# Designing a nanobody against a DUF167 domain

The target was a DUF167 domain-containing protein from Elusimicrobiota, possibly just one domain of it. The binder was a 118-residue nanobody, numbered sequentially rather than by an antibody scheme.

Target sequence: MGQYIKVKVHAGEKKNRFEQLAPDRFEIWVKAPAQEGRANQAVREVLAQALGVPPEQLSLVKGVTSPSKLFLKRG

Starting nanobody: QVQLQESGGGLVQAGGSLRLSCAASGTDFSLANFGWYRQAPGKERELVAGITKEGDTLYADSVKSRFTISRDNAKNTVYLQMNSLKPEDTAVYYCAAYYSRKSRPFYWGQGTQVTVSS

Backbone model:
Amino acid sequence: MGQYIKVKVHAGEKKNRFEQLAPDRFEIWVKAPAQEGRANQAVREVLAQALGVPPEQLSLVKGVTSPSKLFLKRG
Amino acid sequence: QVQLQESGGGLVQAGGSLRLSCAASGTDFSLANFGWYRQAPGKERELVAGITKEGDTLYADSVKSRFTISRDNAKNTVYLQMNSLKPEDTAVYYCAAYYSRKSRPFYWGQGTQVTVSS
């Protein structure tokens, strides 16, 4: 059964970092700029690393152009 | 076959420092990304720090400014310098290797115990 994970994103930052606020809720800072969805790949990679799973287990379901994103973790 | 061996754990008093090492074999080290994870009793494993093959770092907020991840490609080794240790840092610490390419699993070391006494 999959798990939905809510992410608030801050793009264009000096360093990548994250904070886990709840089992299914993260705040993620990435160096990648926000424009044209470029941050989306970086966010997926940070989230995957934070969860200790391969990035292909994470699908961006909502928020392609929004800092408020929803990922589905398959598994 | 990727193999990872952690070392450098032990008992230390609060405020102290430790340096963990992760020796990697069975992979092209320069192409791998690495992370340090920890698991305390009764808790889920969590990422502490990560470093990409390009040298970009990522830190959990809980260790901000106290821990430093680094890599030495000549020695095929990843390090975690842990300063200002707190009892809350007590855990088994695991090295992990992973790749940006699809369909590659995470590879895990055996772990090294870090115990911080008050």

The site on the target combined a strand edge and neighboring loop (N16 to E19), a helix bearing E45, V46, Q49 and A50, and the stretch from G52 to Q57, with K31 on a separate loop. All structures and binding changes below were computational predictions, and none was checked by experiment.

At the start, the binder's L47 and L58 lay against the strand and helix, Y37 and Y98 hydrogen-bonded to target Q49, and F106 covered target G52, V53 and P54. Binder D56 formed a salt bridge with target K31, and the backbone of S103 bonded to target E56. Each round altered the working design, meaning the best so far, and was judged against it.

## Round 1: A32L

A32L was predicted to diminish binding sharply. This CDR1 alanine had no lasting contact with the target, yet with leucine the complex could not be modelled reliably. The contacts offered no explanation, though the larger side chain may have disturbed the binder's own loops. The substitution was dropped.

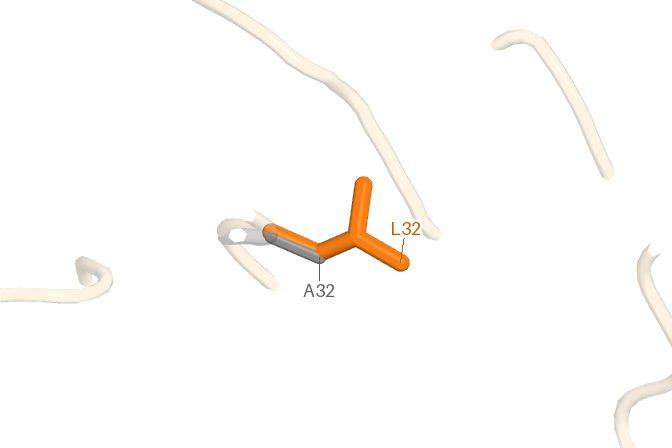
A32L is overlaid on the earlier pose, with no target residue near enough to draw; close-ups show old side chains in gray, new ones in orange and target residues in blue. These views use one predicted model apiece and draw its polar contacts as dashes; a bond that most other predictions lack is treated as absent in the text.

## Round 2: R104K/P105E

The predicted effect of R104K/P105E was positive, and both entered the working design. Before and after, these CDR3 positions only grazed the target, 104 at P54 and E56 and 105 at P54. Elsewhere, binder D56 lost its salt bridge to target K31. The contacts did not account for the gain, and neither substitution could be credited alone.

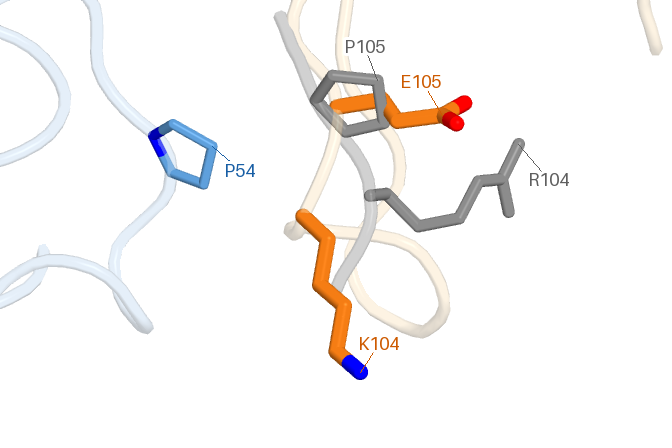
R104K/P105E is shown near target P54, with the old binder overlaid on the new pose.

## Round 3: S103K

With S103K, predicted binding was weaker, so serine stayed. It had brushed target P54, P55 and E56, whereas lysine found no stable partner despite the acidic E56 nearby. Binder K104 gained a salt bridge to E56 and binder D61 met target E19, but these did not compensate.

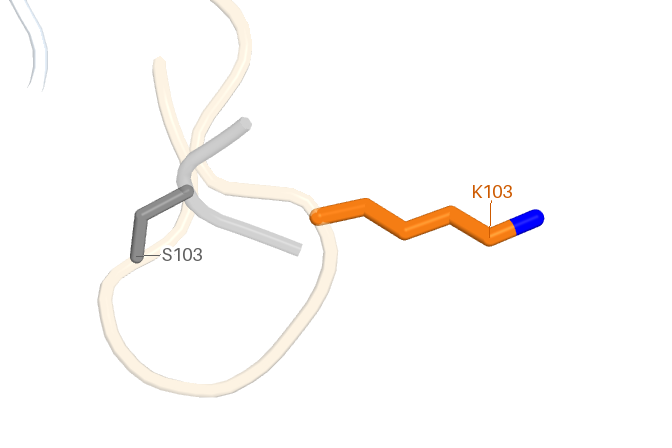
S103K is shown with the old binder overlaid on the new pose and no target residue close enough to draw.

## Round 4: L58V/S100L

L58V/S100L was computed to be strongly unfavorable and was discarded. L58, in CDR2, had nestled against target N16, R17, F18, V46 and Q49, while S100, in CDR3, had no regular contact. The variant gave no trustworthy pose. The shorter valine may have failed to span the patch, although the pairing left the cause open.

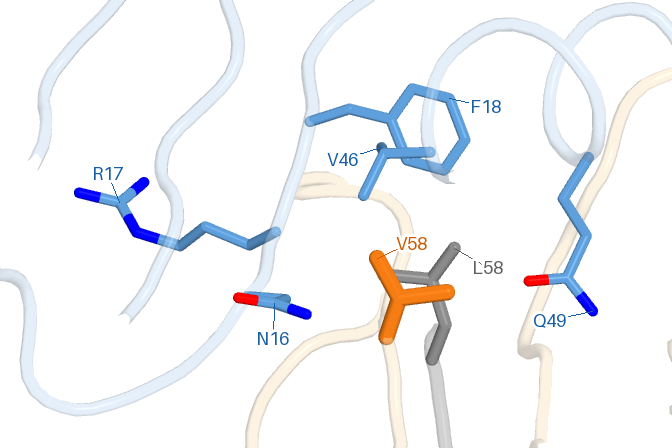
L58V is shown beside target N16, R17, F18, V46 and Q49.

## Round 5: L58I

L58I made the nanobody far less likely to bind, by the model. Leucine's contacts across the strand and helix gave way to an uncertain placement of the whole binder. Isoleucine is equally large and similarly hydrophobic but branches closer to the backbone, so shape probably mattered here. Leucine was retained.

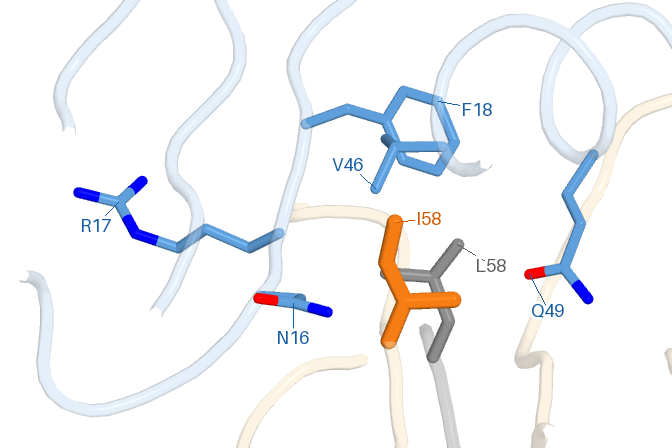
Position 58 is shown for L58I, among target N16, R17, F18, V46 and Q49.

## Round 6: G50N

G50N left predicted binding about the same and was not adopted. Glycine, in CDR2, had only skimmed target Q49, and asparagine rested against it. However, binder L47 lost its contact with Q49, and binder D61 lost a salt bridge to target R17. The gain and losses may have cancelled.

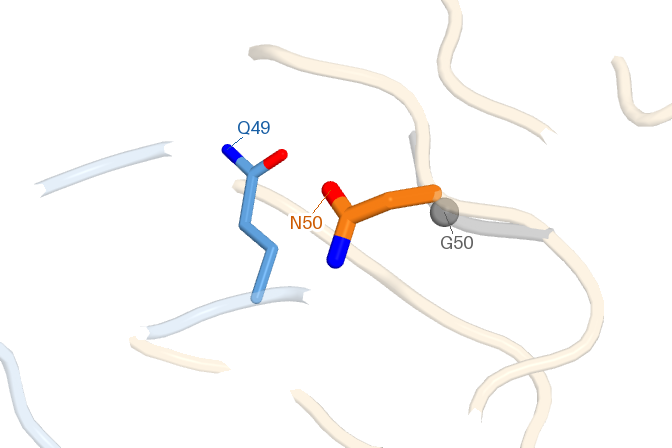
G50N is shown next to target Q49.

## Round 7: L58E/S100R

The predicted effect of L58E/S100R was severely negative, and no dependable complex emerged. Glutamate would have put a charge where leucine met the nonpolar target residues F18 and V46, a plausible cost even with R17 close by. Arginine at the previously unengaged position 100 could also have contributed. Neither was kept.

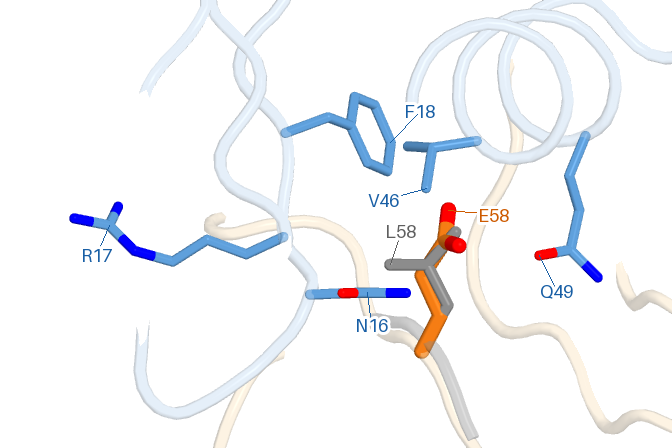
L58E is overlaid on the earlier pose, with target N16, R17, F18, V46 and Q49.

## Round 8: S103I

S103I was predicted to diminish binding and was set aside. Isoleucine kept serine's glancing contacts with target P54 and E56 but no longer reached P55. The extra hydrophobic bulk found no snug place on the target.

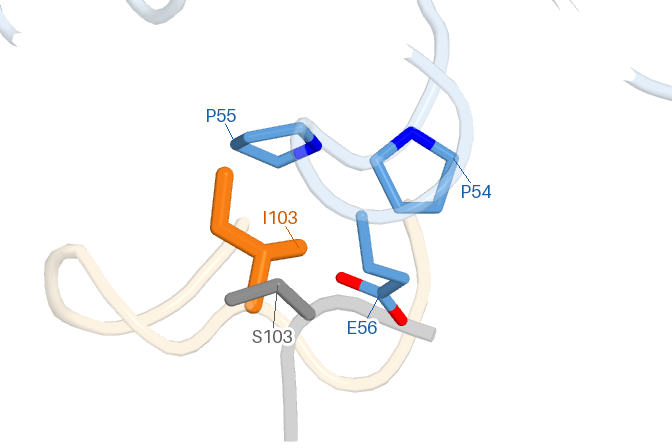
S103I is shown with target P54, P55 and E56.

## Round 9: S103G

S103G was computed to be unfavorable, so serine again remained. Glycine likewise skimmed target P54 and E56 and lost P55. Since both larger and smaller residues fared worse, serine's small polar side chain may have suited the local loop shape, although such light contacts could not establish this.

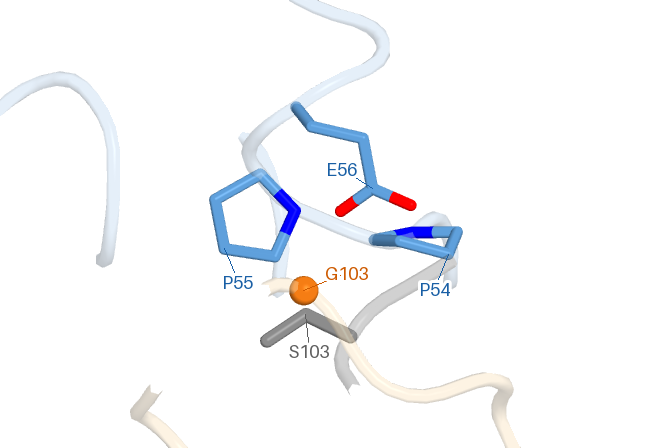
S103G is shown alongside target P54, P55 and E56.

## Round 10: G50Q

With G50Q, predicted binding was much weaker, and the substitution was rejected. Glycine had lain just within reach of target Q49, but with glutamine the binder could not be placed convincingly. The tolerance of asparagine, one carbon shorter, suggested limited room here.

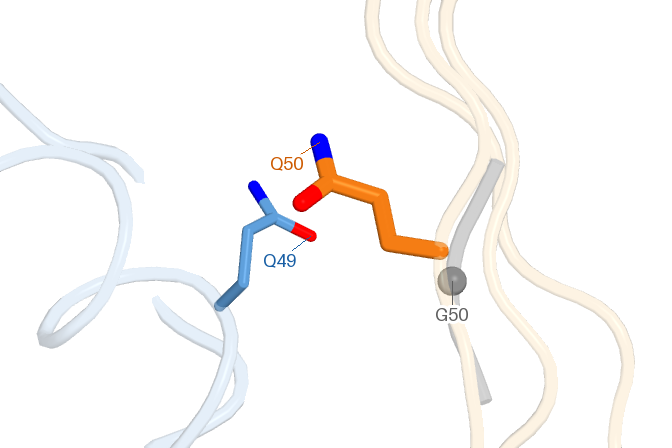
G50Q is shown facing target Q49.

## Round 11: E105V

E105V was computed to be roughly neutral, and glutamate stayed. Both residues made only marginal contact with target P54. That an acidic and a hydrophobic side chain served equally suggested that the interface did not depend on this charge.

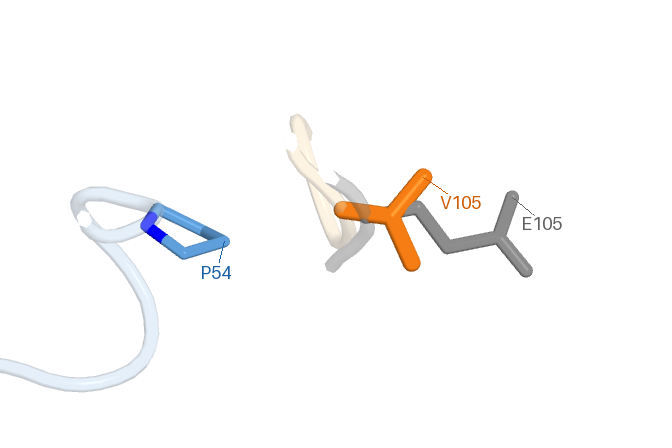
E105V is shown beside target P54.

## Round 12: L58M/S103F

L58M/S103F made the binder less likely to bind, by the model, and was not carried forward. Flexible, nonpolar methionine preserved leucine's contacts with target R17, F18, V46 and Q49 but lost N16. Phenylalanine brushed only E56, giving up P54 and P55. Either substitution could have caused the decline.

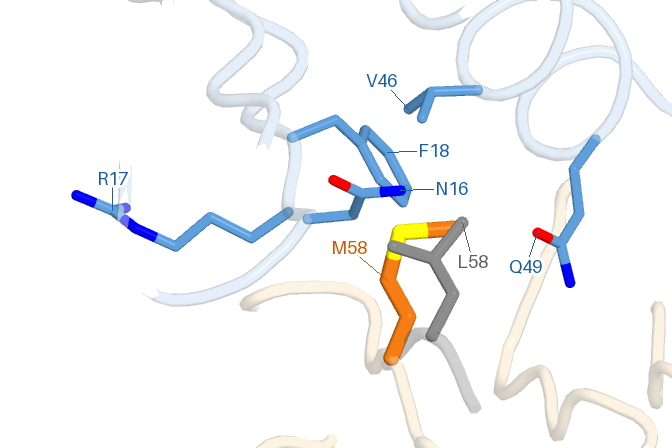
L58M is shown against target N16, R17, F18, V46 and Q49.

## Round 13: F106M

F106M was predicted to boost binding and joined the working design. Methionine covered the same target residues, G52, V53 and P54, while binder Y98 gained contact with target P55 and binder D61 lost its salt bridge to target R17. A flexible chain may have fitted this nonpolar loop better than a rigid ring, letting CDR3 settle closer.

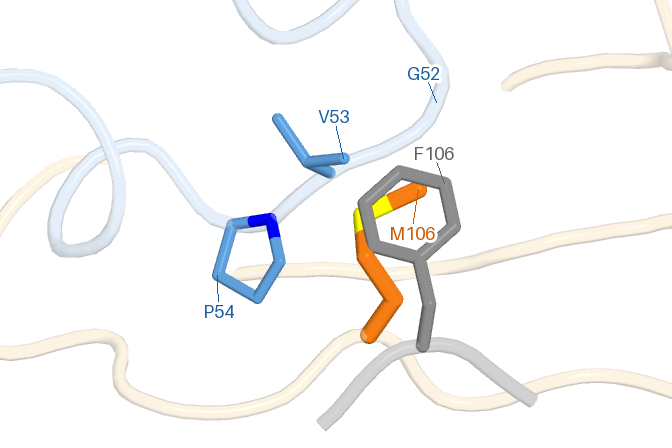
F106M is shown over target G52, V53 and P54.

## Round 14: L58Y

L58Y was computed to be highly unfavorable, and leucine was kept. Its fit against the target's strand and helix was replaced by no credible binding arrangement. The broad ring probably did not fit there, another sign that this position was selective for shape.

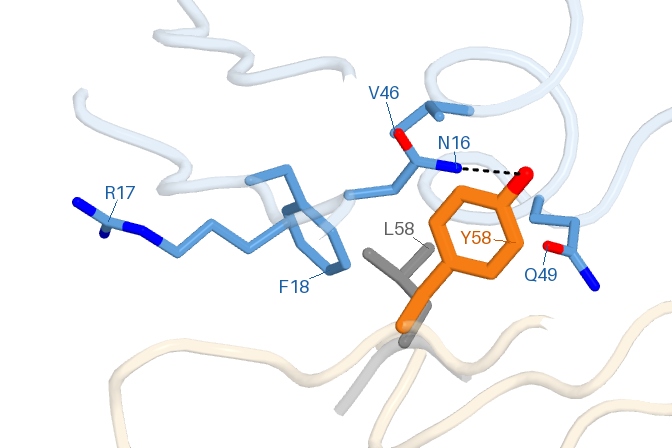
L58Y is shown with target N16, R17, F18, V46 and Q49.

## Round 15: L58Q/S103L

Predicted binding was far weaker with L58Q/S103L, which yielded no reliable pose and was dropped. Glutamine would have brought a polar amide to target F18 and V46, while leucine added bulk where serine had grazed target P54 and E56. Their effects could not be separated.

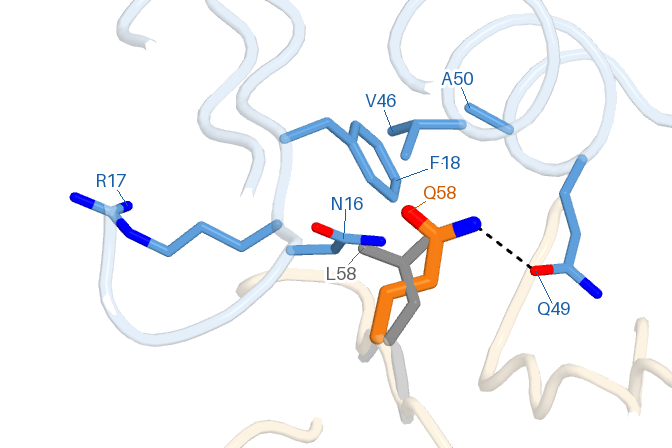
L58Q is shown near target N16, R17, F18, V46, Q49 and A50.

## Round 16: S100M/K104I

S100M/K104I had little net predicted effect and was not adopted. Methionine reached target E45 and P55, where serine had made no steady contact. Position 104 exchanged light contacts with target P54 and E56 for a backbone hydrogen bond to Q57. Binder D61 regained its salt bridge to R17, Y98 met P54, and the R101 backbone bonded to E56. These additions brought no clear benefit, for reasons the contacts did not reveal.

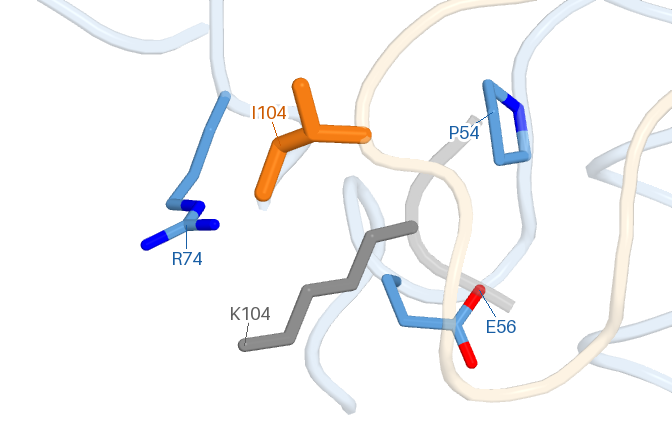
K104I is shown with target P54, E56 and R74.

## Round 17: Y59F

By the model, Y59F left the binder about as likely to bind, so tyrosine stayed. Either ring at this CDR2 position only brushed target F18, suggesting that the hydroxyl contributed little. A new backbone hydrogen bond between binder F34 and target Q49 made no evident difference.

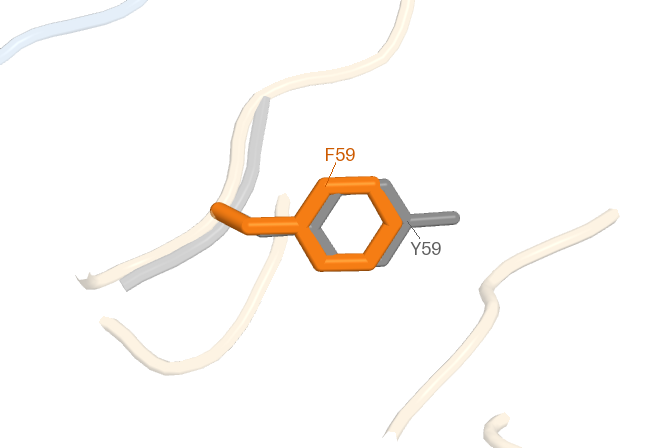
Y59F is shown with no target residue close enough to draw.

## Round 18: K102G

The predicted effect of K102G was positive, and it was carried forward. Lysine had grazed target E56, whereas glycine formed a backbone hydrogen bond to it. Binder Y98 also gained contact with target E45, and the K104 backbone bonded to target Q57. Glycine's conformational freedom probably helped CDR3 present its backbone to the target.

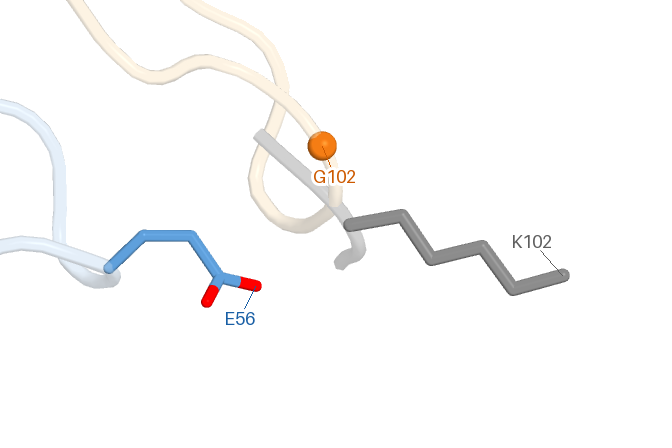
K102G is shown next to target E56.

## The final design

The best design carried K102G/R104K/P105E/F106M. Its predicted binding was far stronger than that of the starting nanobody, and its interface was modelled with confidence.

Final sequence: QVQLQESGGGLVQAGGSLRLSCAASGTDFSLANFGWYRQAPGKERELVAGITKEGDTLYADSVKSRFTISRDNAKNTVYLQMNSLKPEDTAVYYCAAYYSRGSKEMYWGQGTQVTVSS

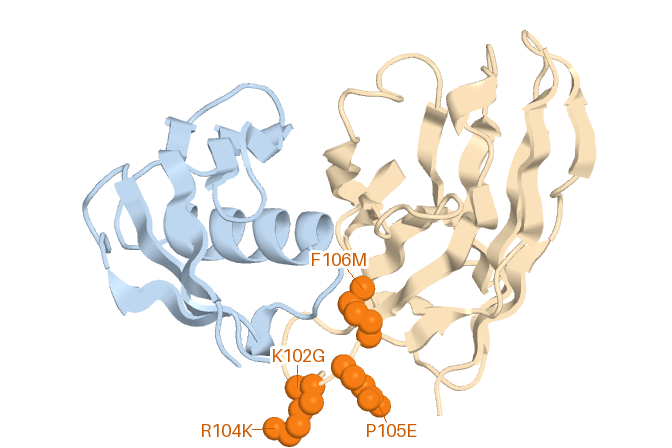
The final complex shows the target in pale blue, the binder in pale orange and the side chains that differ from the start as orange spheres.

## What this target wants

The predictions favored a nonpolar anchor against the target's strand and helix, with binder L58 on F18 and V46 and L47 on F18, Q49 and A50. Tyrosines flanked it: Y37 hydrogen-bonded to the backbone of target Q49, and Y98 bonded to E45 while lying against Q49, P54 and P55. In the final model, binder D56 again paired with target K31, while binder K64 sat near the like-charged target R17, an untested possible liability.

In CDR3, the predictions favored flexible, nonpolar methionine at 106 over target G52 to P54, serine at 103 against P54, and glycine at 102, with the backbone at 102 and 104 bonding to target E56 and Q57. Positions 59 and 105 tolerated the substitutions tried. The predictions argued against replacing L58, even with isoleucine, against replacing S103, and against leucine at 32 or glutamine at 50.